Client: The target is a TfoX/Sxy family protein from Chloroflexota: MGKKGARKSSVAAVAAAEMLEALRPVGTISSRSMFGGFGLFDSGTMFAIVDSSGRLFFRVDSNTTERYENAGSKKHKPMPYFEVPVDVLDDDSQLIEWASEAAQVAHAAKTGE

The starting nanobody is: QVQLVESGGGPVEAGGSLRLSCAASGRTFSDHLTAWFRQAPGKEREFLSVLNRDDGITSIADSVKGRFTMSRDPAKITVYLQMNGLKPEDTAVYYCAASDGKRIAVVAYNNPGADWGQGTQVTVSS

Modelled complex:
Amino acid sequence: MGKKGARKSSVAAVAAAEMLEALRPVGTISSRSMFGGFGLFDSGTMFAIVDSSGRLFFRVDSNTTERYENAGSKKHKPMPYFEVPVDVLDDDSQLIEWASEAAQVAHAAKTGE
Amino acid sequence: QVQLVESGGGPVEAGGSLRLSCAASGRTFSDHLTAWFRQAPGKEREFLSVLNRDDGITSIADSVKGRFTMSRDPAKITVYLQMNGLKPEDTAVYYCAASDGKRIAVVAYNNPGADWGQGTQVTVSS
Repeated sequence: MGKKGARKSSVAAVAAAEMLEALRPVGTISSRSMFGGFGLFDSGTMFAIVDSSGRLFFRVDSNTTERYENAGSKKHKPMPYFEVPVDVLDDDSQLIEWASEAAQVAHAAKTGE
Repeated sequence: QVQLVESGGGPVEAGGSLRLSCAASGRTFSDHLTAWFRQAPGKEREFLSVLNRDDGITSIADSVKGRFTMSRDPAKITVYLQMNGLKPEDTAVYYCAASDGKRIAVVAYNNPGADWGQGTQVTVSS
């Protein structure tokens, strides 16, 4: 994906490429085209969605949902994903922290069945 | 908030060219992501192109690739969309958007971190 240039110049593809670069500290991050947008994966487990409009959503659980709701974030219905607040999106340290949390939640959901 | 004003729209014959301009009221685009979108009647707003704040590689939608080019003037007070080889399906209201955020997702469709212009009409006749 990187700097080779996408053959498809959609806003979703640009946003996904941005996130692959910004979220490298989180882990082994990859993307996959899905239903008009992209899924973002850490070591093969999906923890984020970039929708067709370029909006970023992170995986949540009952323990992590509150910070999204307090920020006024919208849920990606019916999936347990919430839109990342603009303040978080614009701050690299916060973005990495919230993404790491989402990845941990996603991994725990897989192993806990 | 910054006020954005698009200009340069109007009627044009198929195969023709137009250059759209977007200016911020009393400000520059030197620290802004800027993007162009369009909306045809009865359709959702369509992403066309984005220019990052260091004037690097522009992303451009496949539907207009090879025909449209986005640029910014050296003083960074005006952003342009050069449109060549215009077709009737290019008929739409064209909007520019800008954000002082770091991410295209902030500028993306109806993101609250972005400022939007009122639009300029482009009408391509056959």

Consultant: The structures and binding effects here are all a prediction model's estimates, presumably sensible but never measured.

Client: Numbering each chain sequentially, what does S59T+K102V+A105G+Y109I do to the nanobody?

Consultant: The predicted effect is negative. In the starting design, the binder's Lys102 makes a backbone hydrogen bond to target Asp90 and its Tyr109 rests against target Arg55, while Ser59 and Ala105 only graze the target. The mutant cannot be placed reliably, so no single substitution can be blamed.

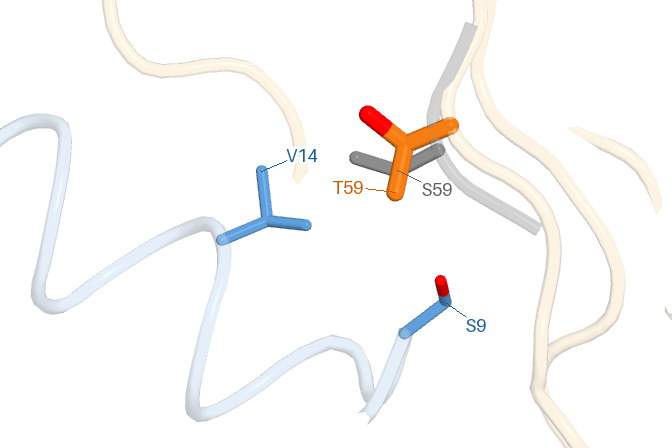
S59T near target Ser9 and Val14, overlaid on the earlier pose, with the old side chain gray, the new one orange and target residues blue. Each close-up shows one of several predicted models, with close polar atoms joined by dashes; the text counts only contacts that most of the models share.

Client: And R103K+A105Y+Y109R?

Consultant: It is less likely to bind than the starting design, by the model. All three sit in the CDR3 loop, where Arg103 lies against target Glu18 and forms a salt bridge with target Asp92. Lysine keeps that positive charge, but the mutant's pose is too uncertain to explain the result.

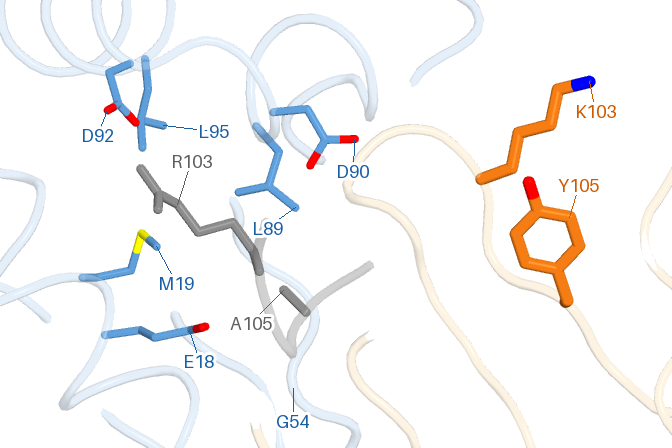
R103K+A105Y on the earlier pose, near target Glu18, Leu89 and Asp92.

Client: What about V50A+I104T+Y109D+N111S?

Consultant: This set is predicted to be harmful. The binder's Ile104 normally covers target Val14, Ala15 and Glu18 on a helix, and its Asn111 meets target Val86. Smaller, polar replacements may cover those nonpolar groups poorly, though no dependable pose confirms it. The starting design stays.

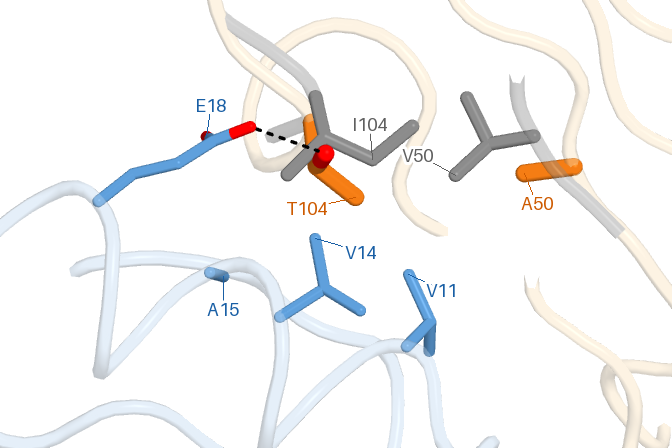
I104T+V50A with target Val11, Val14, Ala15 and Glu18.

Client: How does R103K+A108V+Y109R fare?

Consultant: The predicted effect is strongly positive, making this the best design so far. The pose shifts. The binder's Arg109 gains a salt bridge to target Glu83 and a hydrogen bond to the target's Val84 backbone, which plausibly outweigh having the like-charged target Arg55 nearby. Its Lys103 keeps the bridge to Asp92 and adds contacts with target Met19 and the Leu89 backbone, while Val108 only skims the surface.

R103K and Y109R also appear in the losing mutant with A105Y, so their value seems to depend on context. All three substitutions carry forward.

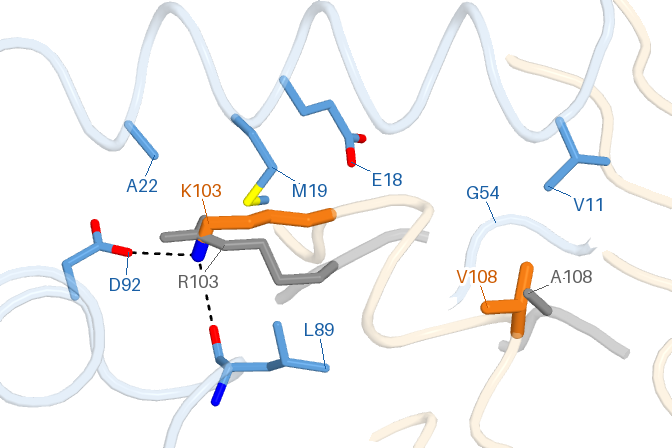
R103K+A108V with target Glu18, Met19, Leu89 and Asp92.

Client: On that design, what does T58S+I104K+V106I+V108I do?

Consultant: It is much less likely to bind, by the model. Before the change, the binder's Thr58 in CDR2 pairs backbone to backbone with target Arg7 and Ser9, and its Ile104 sits against target Val14. A charged lysine may be unwelcome beside that valine, but the mutant has no trustworthy pose.

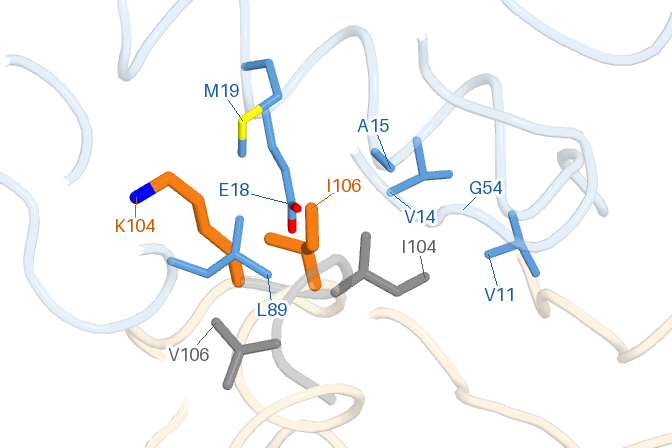
I104K+V106I on the earlier pose, near target Val14, Glu18 and Leu89.

Client: And T58A+S59T+I104L+N111S?

Consultant: The model predicts considerable harm. The binder's Leu104 still reaches target Val14, and Thr59 now touches it too. However, Ala58 loses the backbone pairing with target Arg7 and Ser9, Ser111 lets go of target Val86, and Lys102 loses its salt bridge to target Asp90. These scattered losses probably add up.

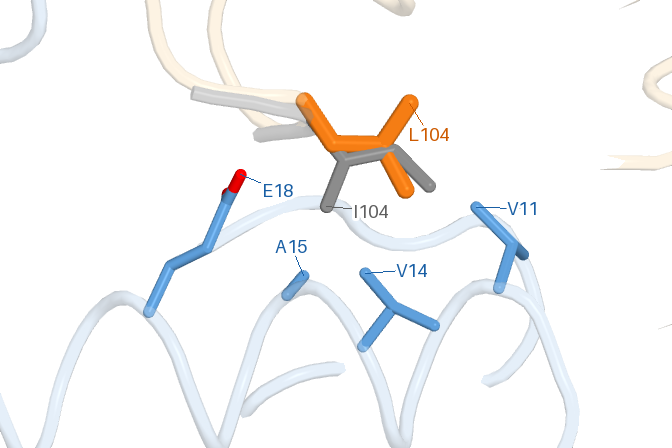
I104L with target Val11, Val14, Ala15 and Glu18.

Client: What happens with G56M+I57E+V108K+R109W?

Consultant: The predicted effect is strongly negative, with no reliable pose. Tryptophan cannot reproduce the salt bridge from the binder's Arg109 to target Glu83, and Lys108 would bring another positive charge near target Arg55. Either could matter, as could the CDR2 substitutions beside target Arg7.

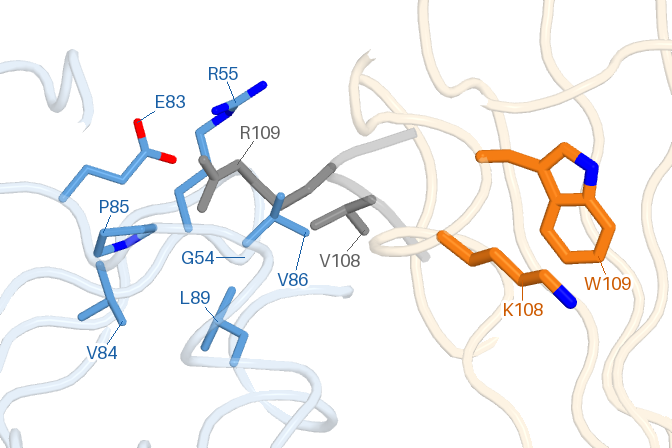
R109W+V108K on the earlier pose, near target Arg55, Glu83 and Val86.

Client: How about D31I+I57S+D100S+A105Y?

Consultant: This is predicted to be helpful, and it becomes the best design so far. The binder's Ala105 offers just a backbone hydrogen bond to target Glu18. Tyr105 keeps it and spreads its ring over target Glu18, Met19, Leu89 and Leu95, a largely hydrophobic patch. Binder Ser57 still meets target Arg7, while positions 31 and 100 stay off the interface.

As the pose shifts, framework Glu44 gains a salt bridge to target Lys74 and framework Ile60 pairs with the backbone of target Val11, though Lys102 loses target Asp90. The tyrosine is a plausible contributor, but all four substitutions arrive and carry forward together.

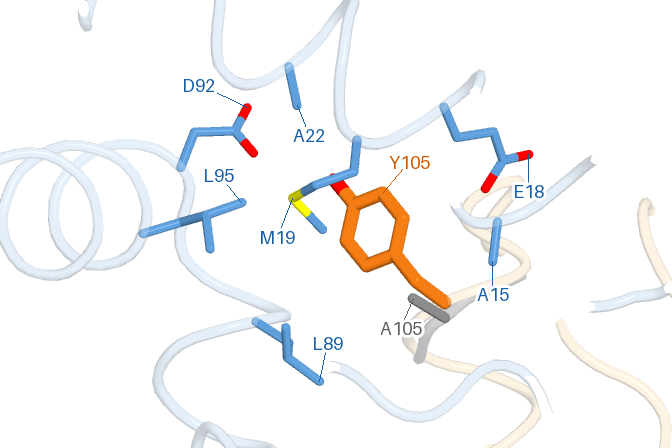
A105Y with target Glu18, Met19, Leu89 and Leu95.

Client: From there, what does S59Y+K103R+Y105V do?

Consultant: Binding becomes far less likely, by the model. The binder's Arg103 keeps the bridge to target Asp92, but Val105 no longer reaches target Leu95. Tyr59 trades target Val11 for Val14, and neighboring Ile60 loses its backbone pairing with Val11. Both the smaller side chain at 105 and the bulkier one at 59 may contribute.

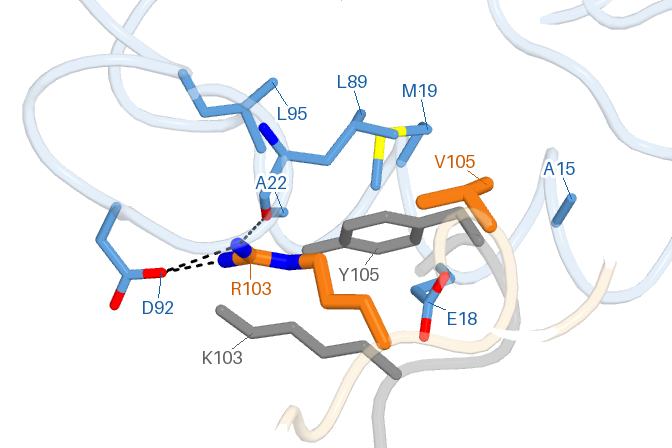
Y105V+K103R with target Glu18, Met19, Leu89 and Asp92.

Client: And S59D alone?

Consultant: It is predicted to be very harmful. The binder's Ser59 lies against target Val11, between the residues that pair with the target's backbone. The mutant cannot be placed with confidence; my inference is that this snug spot suits a small, neutral side chain and tolerates charge poorly.

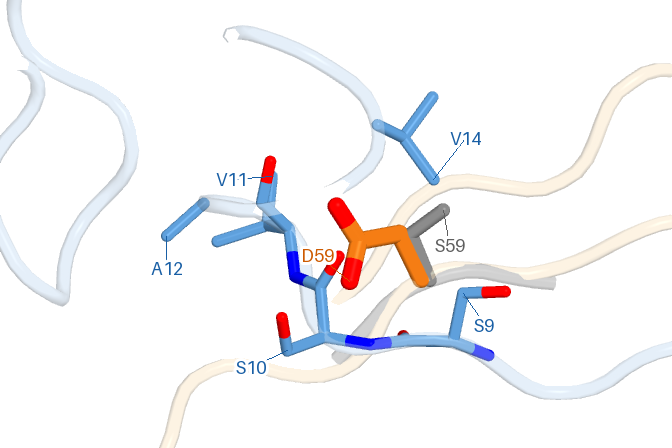
S59D on the earlier pose, near target Ser9, Val11 and Val14.

Client: What about T58S+I104V+V106T?

Consultant: The predicted effect is large and negative, conservative as these look. The binder's Val104 preserves the isoleucine's contacts, but Ser58 loses the pairing with target Arg7 and Ser9, and Thr106 keeps target Leu89 while dropping Asp90. Lys103 also loses its bridge to target Asp92. Threonine's branched shape may help hold position 58 in a strand, though this mutant does not isolate that.

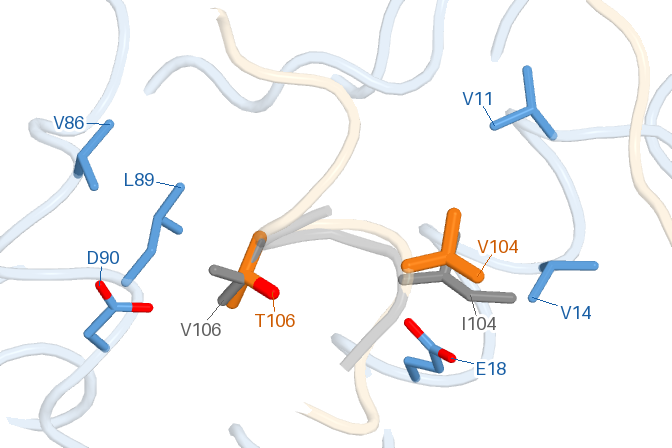
I104V+V106T with target Val14, Glu18, Leu89 and Asp90.

Client: How does T58W+Y105N+V106S+R109H do?

Consultant: By the model, it is much less likely to bind. No dependable pose emerges. The binder gives up the tyrosine and valine that cover target Leu89, along with the arginine that pairs with target Glu83, so several anchors probably weaken at once.

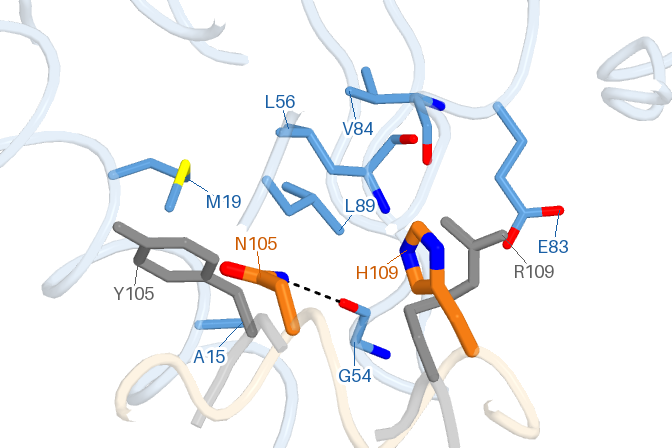
R109H+Y105N on the earlier pose, near target Met19, Glu83 and Leu89.

Client: What does Y105L do by itself?

Consultant: The model finds it very harmful. The binder's Leu105 touches target Ala15 and Met19 and keeps the backbone bond to Glu18, but misses Leu89 and Leu95. Framework contacts with target Lys74, Val11 and Ser52 also vanish. Being hydrophobic is apparently not enough: the tyrosine's reach seems to help seat the whole binder.

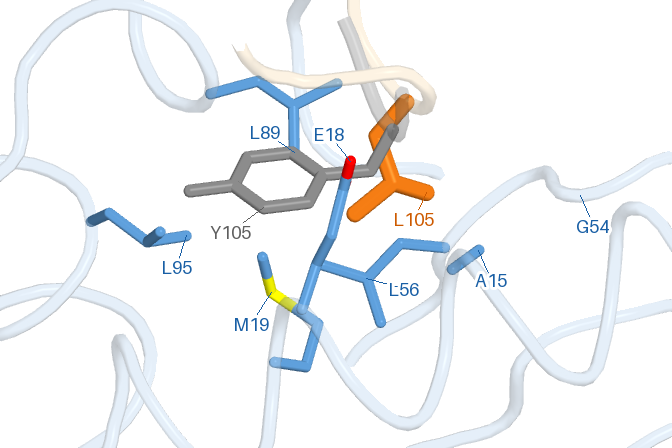
Y105L with target Ala15, Met19, Leu89 and Leu95.

Client: And G56Y+S57G+S59R+K103R?

Consultant: The predicted effect is sharply negative. The binder's Arg59 would put a large, charged group against target Val11, while Gly57 removes a side chain beside target Arg7. Arginine at 103 could still pair with target Asp92, so I suspect CDR2, but the pose is too uncertain to tell.

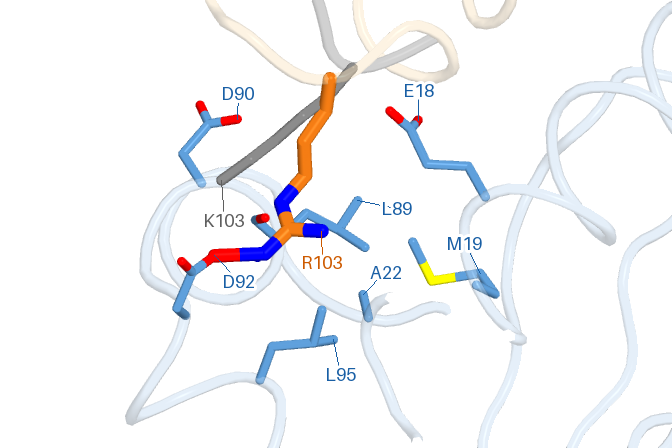
K103R with target Glu18, Met19 and Asp92.

Client: What about R109Y alone?

Consultant: Restoring the tyrosine makes binding much less likely, by the model. The binder's Tyr109 lies against target Gly54, Arg55 and Leu89, but the salt bridge to Glu83 and the hydrogen bond to the Val84 backbone are gone. Those polar links appear to be worth more than relief from repulsion by Arg55.

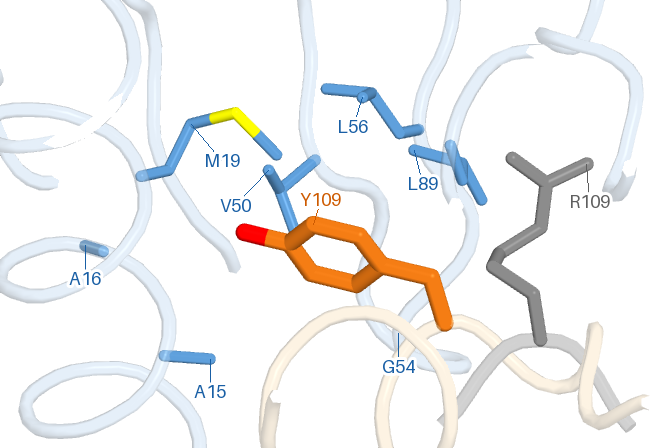
R109Y with the old binder laid onto the new pose, near target Met19, Gly54 and Leu89.

Client: How does S57G+Y105P+P112W turn out?

Consultant: It is predicted to do serious harm and has no reliable pose. Proline at binder position 105 lacks both the aromatic ring and the backbone NH available for bonding to target Glu18. Trp112 also adds bulk where proline meets target Val86. These are plausible causes only.

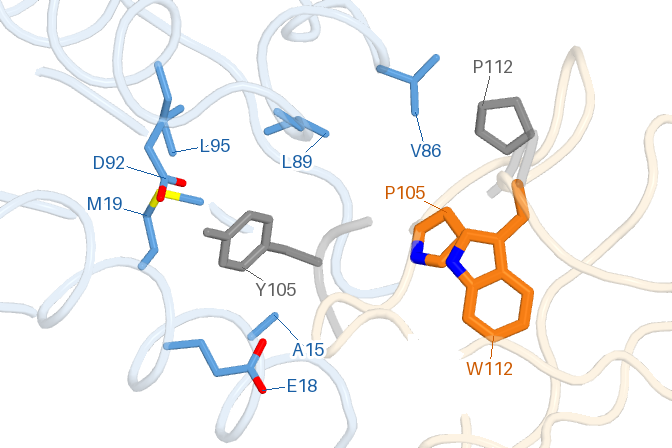
Y105P+P112W on the earlier pose, near target Glu18, Val86 and Leu89.

Client: And V107A?

Consultant: The predicted effect is positive, so this is now the best design so far. Neither valine nor alanine here holds a lasting contact with the target. Yet the binder's Tyr105 gains target Ala22, Arg109 gains Leu89, and Asn111 regains Val86. The smaller side chain may let CDR3 settle more closely.

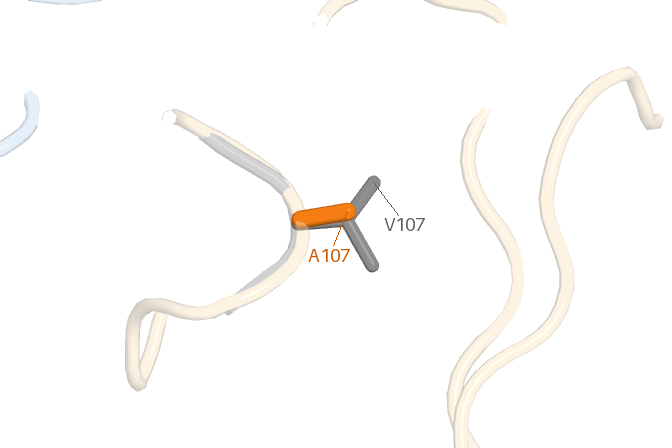
V107A, with no target residue near enough to be drawn.

Client: On that design, what does D55Y+S57G+S59G+K102R do?

Consultant: It is less likely to bind, by the model. The binder's Gly59 only brushes target Val11, where serine makes firm contact. The other positions are peripheral both before and after. The lost contact and the flexibility of two new glycines may loosen CDR2.

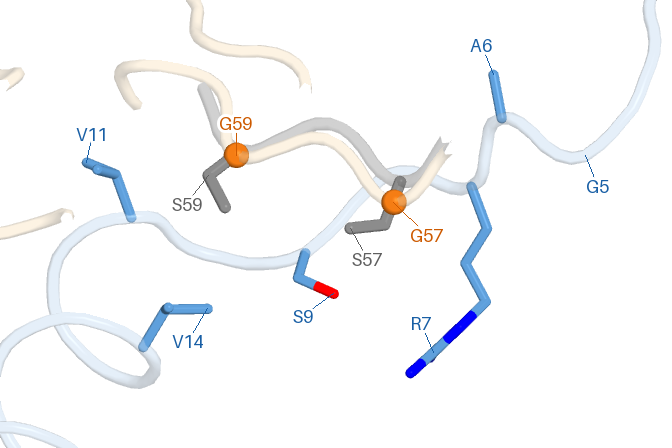
S59G+S57G with target Arg7, Ser9 and Val11.

Client: What about N110P+N111G+P112A?

Consultant: The predicted effect is strongly negative. The binder's Gly111 loses target Val86, and its Tyr105 slips off target Ala22, while Pro110 and Ala112 make only glancing contacts. Those losses look modest for such a drop, so a change in loop shape may also be involved.

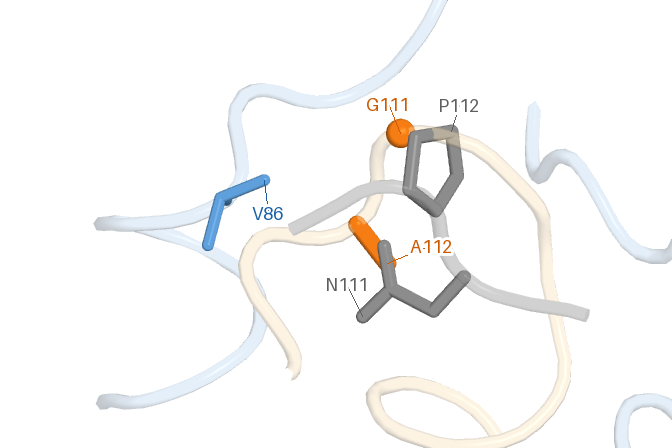
N111G+P112A with the old binder laid onto the new pose, near target Val86.

Client: Which design is best overall?

Consultant: The V107A mutant, which also carries D31I+I57S+D100S+R103K+A105Y+A108V+Y109R. The model is confident of its interface and finds it far more likely to bind than the starting design.

Its sequence is: QVQLVESGGGPVEAGGSLRLSCAASGRTFSIHLTAWFRQAPGKEREFLSVLNRDDGSTSIADSVKGRFTMSRDPAKITVYLQMNGLKPEDTAVYYCAASSGKKIYVAVRNNPGADWGQGTQVTVSS

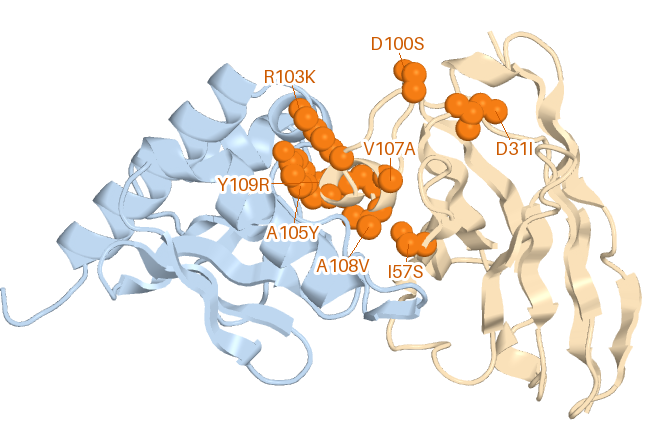
The final complex, with the target pale blue, the binder pale orange and side chains that differ from the start as orange spheres.

Client: So what does this target want from a binder?

Consultant: The predictions favor a CDR3 with a hydrophobic center flanked by positive charges. Single substitutions best support Tyr105, spanning target Met19, Leu89 and Leu95, and Arg109, reaching target Glu83 and the Val84 backbone. They also favor a small alanine at binder position 107.

With less direct evidence, they favor Lys103 opposite target Asp92, nonpolar Ile104 and Val106 against target Val14 and Leu89, and Asn111 beside target Val86.

A second anchor comes from the binder's Thr58 and Ile60 pairing with the backbone of target Arg7, Ser9 and Val11, with a small, neutral Ser59 between them. Framework Glu44, Phe47 and Asp62 add contacts with target Lys74, Val11 and Ser52, respectively.

The predictions argue against charge or bulk at binder position 59, shrinking Tyr105, removing the charge at 109, or disturbing the backbone pairing around Thr58.